The starting design was a 90-residue helical minibinder that lay against a cupin domain-containing protein from Nonomuraea typhae, making contact through its third and fourth helices and the loop between them.

Target sequence: MTREPSDVQILNVDEVEPVEVVPGIVRRRLPATPWARGWMYDFAPGAEWPEEDVHESEERYYVVSGEFIDRGERLGPGSYVVFAPGSRHRPRTETGARMLGITILAPRT

Starting binder sequence: SRMTLAEAIAALEREVRELLARHRNERQRRAVARAFRRLVRAIRRGEPEEVVKQLFFELAYAIYAFGRYVDDAIDALDDVRIELEREQRQ

On helix 3, the binder's F57, Y61 and Y64 covered a largely nonpolar patch formed by the target's V21, V22, P23, W49 and P50. The loop ran alongside target V54, and aspartates on helix 4 faced the target's R27, R29 and R37. All structures and binding outcomes here were computed, not measured. Each variant was built on the template, meaning the best design so far, and compared with it.

The first variant was F57→L + Y69→F. Binder F57 had rested on the target's E20 through P23, and Y69 on target E56. The variant lost heavily on predicted affinity. No reliable bound structure emerged, and the cost could have come from either the smaller side chain at 57 or the missing hydroxyl at 69.

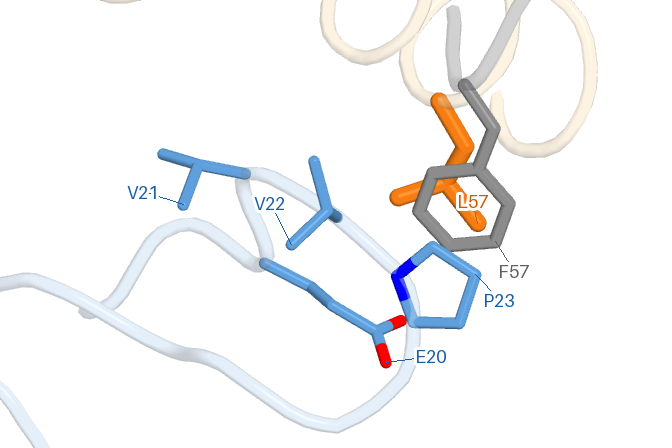
F57→L beside target E20, V21, V22 and P23, with the old side chain in gray, the new one in orange and the target's residues in blue. Dashes in these pictures mark polar contacts in a single prediction; the text counts only contacts that most of the models share.

D79→E lengthened a helix 4 side chain that formed a salt bridge with target R29. Predicted binding weakened sharply, and the binder could not be placed with confidence. Since the charge was unchanged, aspartate's shorter reach may matter here.

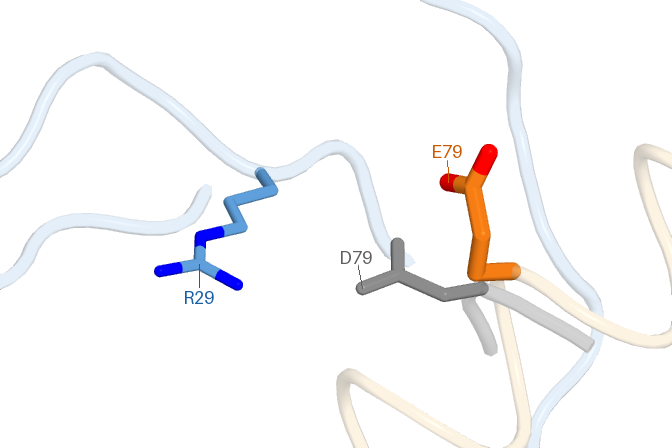
D79→E beside target R29.

I74→P + D79→I replaced the binder's contact with target R27 and its salt bridge to R29. The pair was predicted to be strongly affinity-reducing, with no dependable pose. Proline tends to disrupt helices and isoleucine cannot pair with a charge, so either could be responsible.

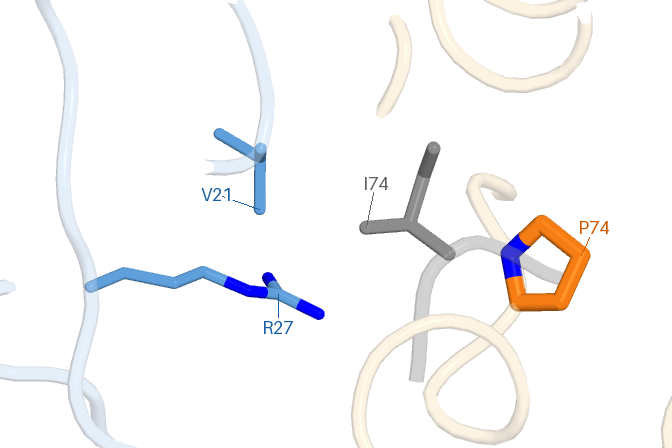
I74→P laid onto the template's pose, with target V21 and R27.

Y64→F removed the hydroxyl from a binder ring that sat against target V21, V22, W49 and P50. This variant won by a wide margin on predicted affinity and became the template. Phenylalanine kept the same neighbors, which suggests that this greasy patch suits a ring with no polar group to bury.

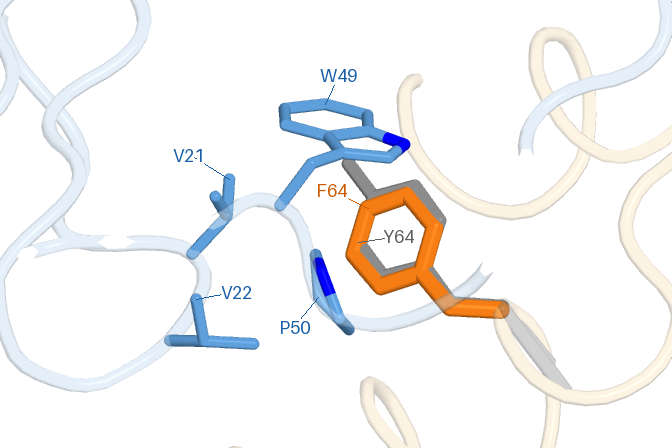
Y64→F among target V21, V22, W49 and P50.

D71→N neutralized a binder aspartate that lay on target W39, close to the like charge of E59. Modelled binding weakened. Asparagine still touched W39, the repulsion was gone, and binder D75 gained a backbone hydrogen bond with target R29, so the contacts do not explain the loss.

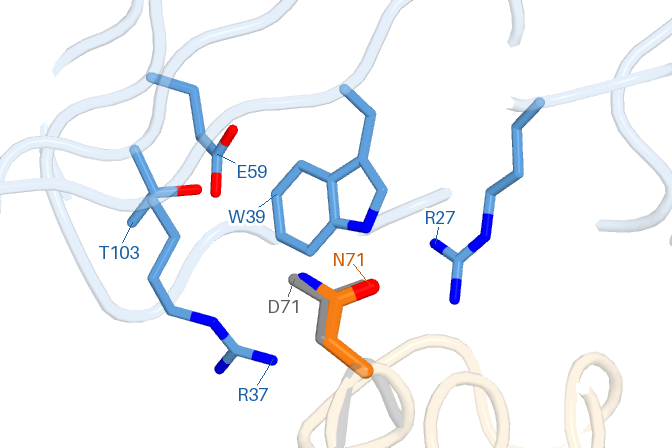
D71→N with target R27, R37, W39 and E59.

D79→A cut away the carboxylate that paired with target R29. The prediction was a steep drop in affinity, without a trustworthy complex. Together with the glutamate result, this suggests that the position needs both the charge and the length of aspartate.

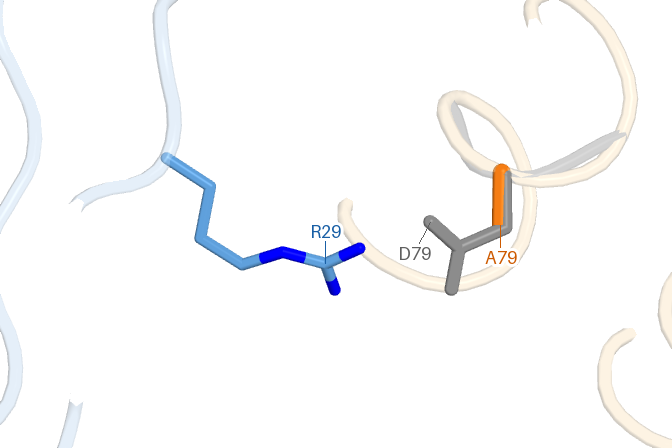
D79→A laid onto the template's pose, beside target R29.

Next came R68→Y + D71→W + I82→N. In the template, R68 touched target V54 and formed a salt bridge with E56, D71 lay on W39, and I82 met E17 and V19. The variant fell far behind on predicted affinity and had no convincing pose. Lost charge pairing, added bulk and lost nonpolar contact are all plausible causes.

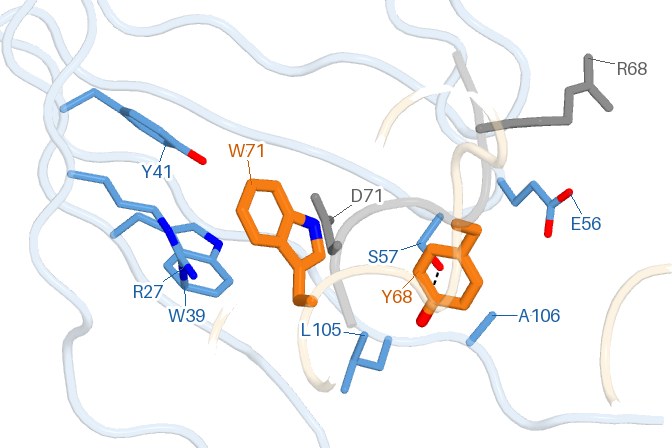
D71→W and R68→Y near target R27, W39, Y41 and E56.

F64→E + D75→S + D79→E altered the ring on the nonpolar patch and two helix 4 aspartates. D75 had bridged to target R27, R29 and R37 and hydrogen-bonded to W39, while D79 paired with R29. Computed binding weakened greatly, leaving the placement uncertain. D79→E had been very costly alone, so this says little about the other two, although a charge on a greasy patch is generally unfavorable.

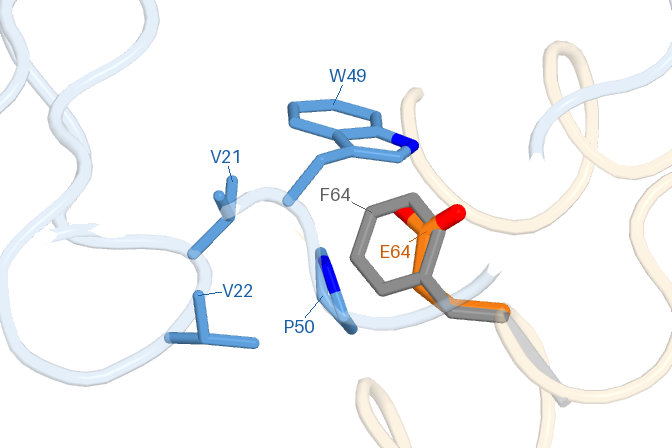
F64→E laid onto the template's pose, among target V21, V22, W49 and P50.

G67→R + D78→A changed a loop glycine whose backbone hydrogen-bonded to that of target V54, and an aspartate that touched V19 and paired with R27. The combination was predicted to enhance affinity and became the template. R67 kept the backbone bond, reached target E51 and formed a salt bridge with E52, despite the nearby positive charge of R88. A78 still touched V19, while binder D71 now engaged R27 and I74 met V21. The new charge pair may have helped, but neither substitution was tested alone.

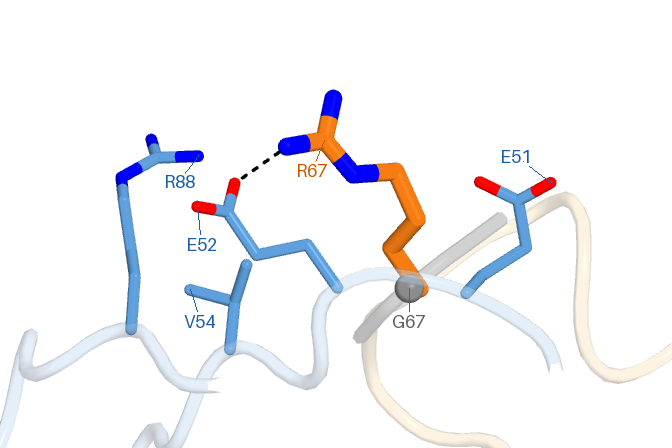
G67→R with target E51, E52, V54 and R88.

D71→N was then tried on this template, where the aspartate lay on target W39 and held R27 through a salt bridge and a backbone hydrogen bond. The variant roughly tied on predicted affinity and was not kept. Asparagine preserved the other contacts and traded the salt bridge for a hydrogen bond, which may have compensated. The same substitution had hurt earlier, so its effect seems to depend on its surroundings.

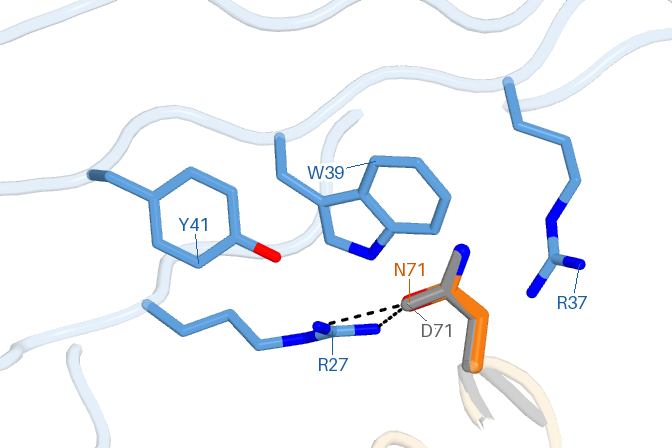
D71→N with target R27, R37, W39 and Y41.

D71→N + R81→K repeated that change beside target R27 and W39, and also replaced an arginine that lay on target V19 and hydrogen-bonded to the backbone of E20. Predicted binding held about steady, and the template stayed. N71 behaved as before, while lysine kept the V19 contact without the hydrogen bond, suggesting that this bond was dispensable.

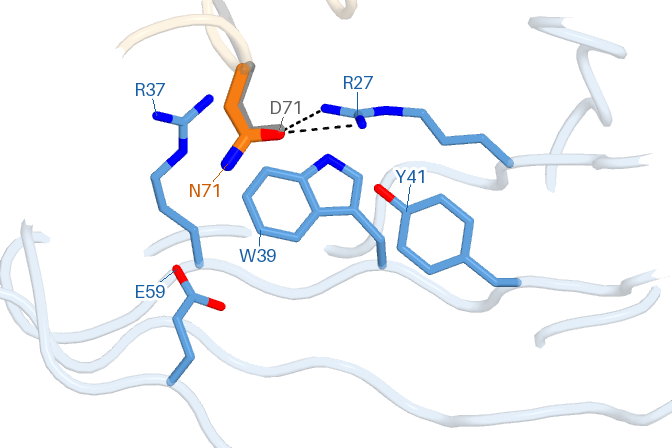
D71→N with target R27, R37, W39, Y41 and E59.

R81→M put an uncharged chain in place of the same arginine beside target V19 and E20. It was predicted to reduce affinity severely, and no reliable pose was found. As lysine had been tolerated, positive charge may be what counts near the target's acidic E17 and E20.

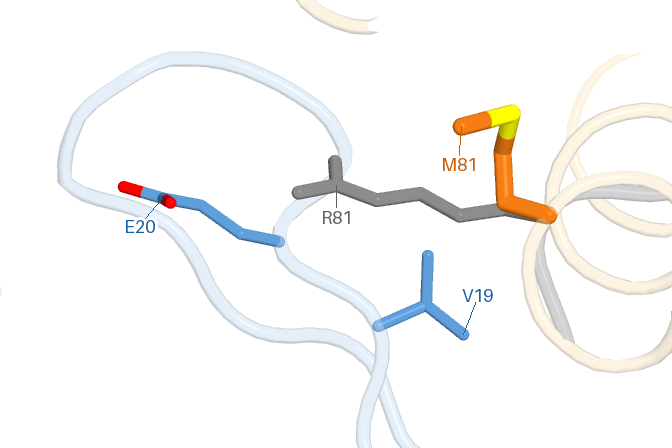
R81→M laid onto the template's pose, with target V19 and E20.

L39→Y + Y69→G + V70→Y changed three binder residues, of which only Y69 had a steady target contact, with E56. The variant won on predicted affinity and became the template. Y70 now lay against target W49 and D53 and hydrogen-bonded to D53. G69 only grazed E56, which binder R68 now touched, and I74 lost its contact with V21. Y39, on helix 2, made no lasting contact. The new ring at 70 is a plausible source of the gain, though it was not isolated.

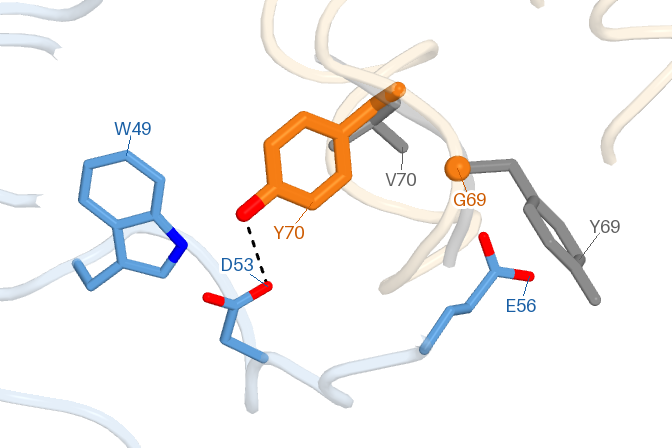
V70→Y and Y69→G with target W49, D53 and E56.

F56→V + Y70→I removed two binder rings, one touching target V21 and the other W49 and D53. Binding was predicted to weaken. Neither replacement held a steady contact, and binder F64 lost touch with V21 while I74 regained it. The smaller, branched side chains probably fell short of the target, though their separate costs are unknown.

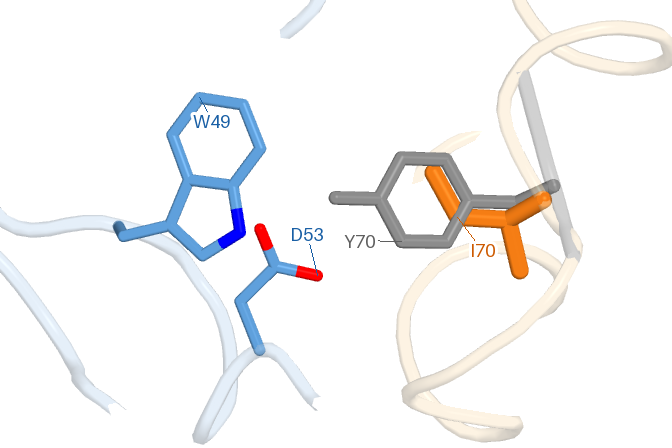
Y70→I with target W49 and D53.

Y61→L + D79→E + R81→N replaced the ring on target V22, P23 and P50, the partner of R29, and the arginine beside V19 and E20. The set was predicted to be strongly affinity-reducing and gave no credible complex. D79→E could account for that by itself, so leucine at 61 cannot be judged.

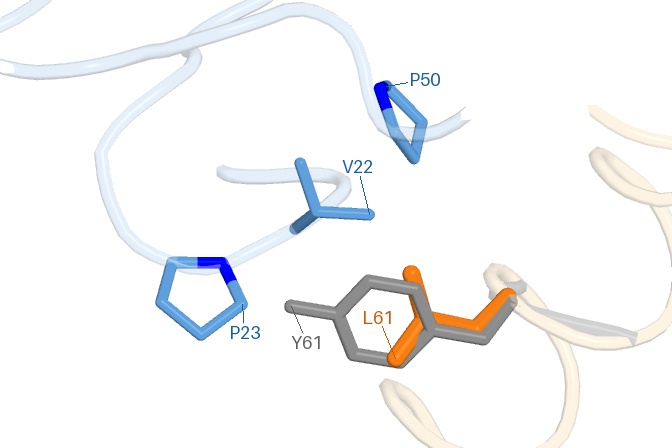
Y61→L laid onto the template's pose, with target V22, P23 and P50.

In F56→L + R67→K + I82→R, the old residues had touched target V21, E52 and V54, and E17 and V19, respectively. The variant lost on predicted affinity. L56 still met V21, and K67 kept the E52 salt bridge and the V54 backbone bond. Binder R82 and R86 both paired with target E17, but R82 left V19 and sat near the like charge of R29, which may have outweighed the added salt bridges.

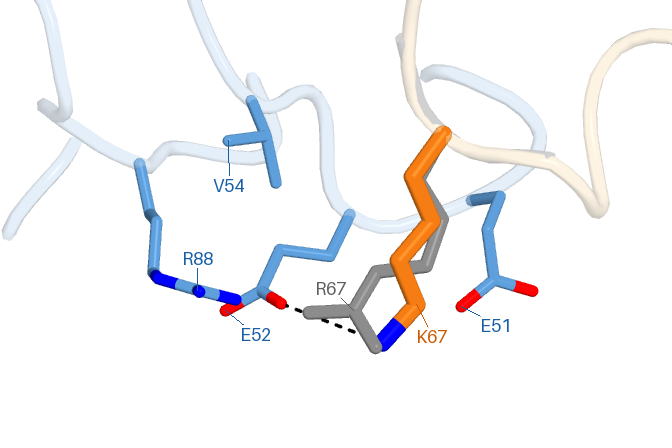
R67→K with target E51, E52, V54 and R88.

The best design overall carried L39→Y + Y64→F + G67→R + Y69→G + V70→Y + D78→A. It was predicted to bind far better than the start, with a confidently modelled interface.

Final binder sequence: SRMTLAEAIAALEREVRELLARHRNERQRRAVARAFRRYVRAIRRGEPEEVVKQLFFELAYAIFAFRRGYDDAIDALADVRIELEREQRQ

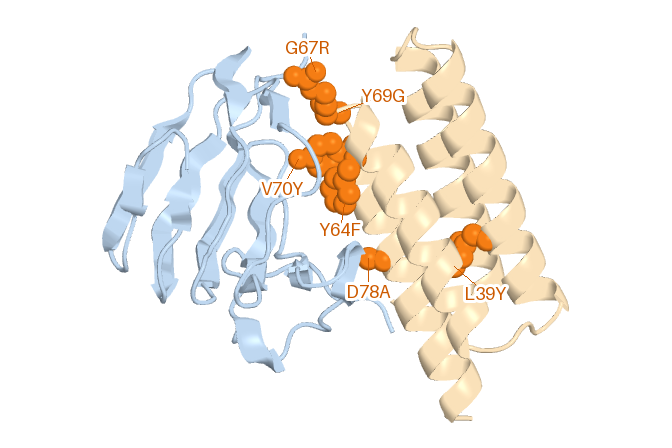
The final complex, with the target in pale blue, the binder in pale orange and the side chains that differ from the start as orange spheres.

For this target, the predictions favor aromatic cover over V21, V22, P23, W49 and P50. The clearest case is phenylalanine rather than tyrosine at binder position 64, with F56, F57 and Y61 alongside. They also favor aspartates facing the target's arginines, specifically at 79 opposite R29, with D72 and D75 completing the modelled network. Binder position 81 appears to need a positive side chain. Arginine at 67, reaching target E52, and tyrosine at 70, reaching W49 and D53, both belonged to improved combinations, as did alanine at 78 against V19.

The changes to avoid most clearly are lengthening or neutralizing D79 and removing the charge at 81. Asparagine at 71 brought no predicted benefit. Shrinking the interface rings, putting proline in helix 4 and replacing I82 with a polar residue also look unwise, though each was seen only alongside other substitutions.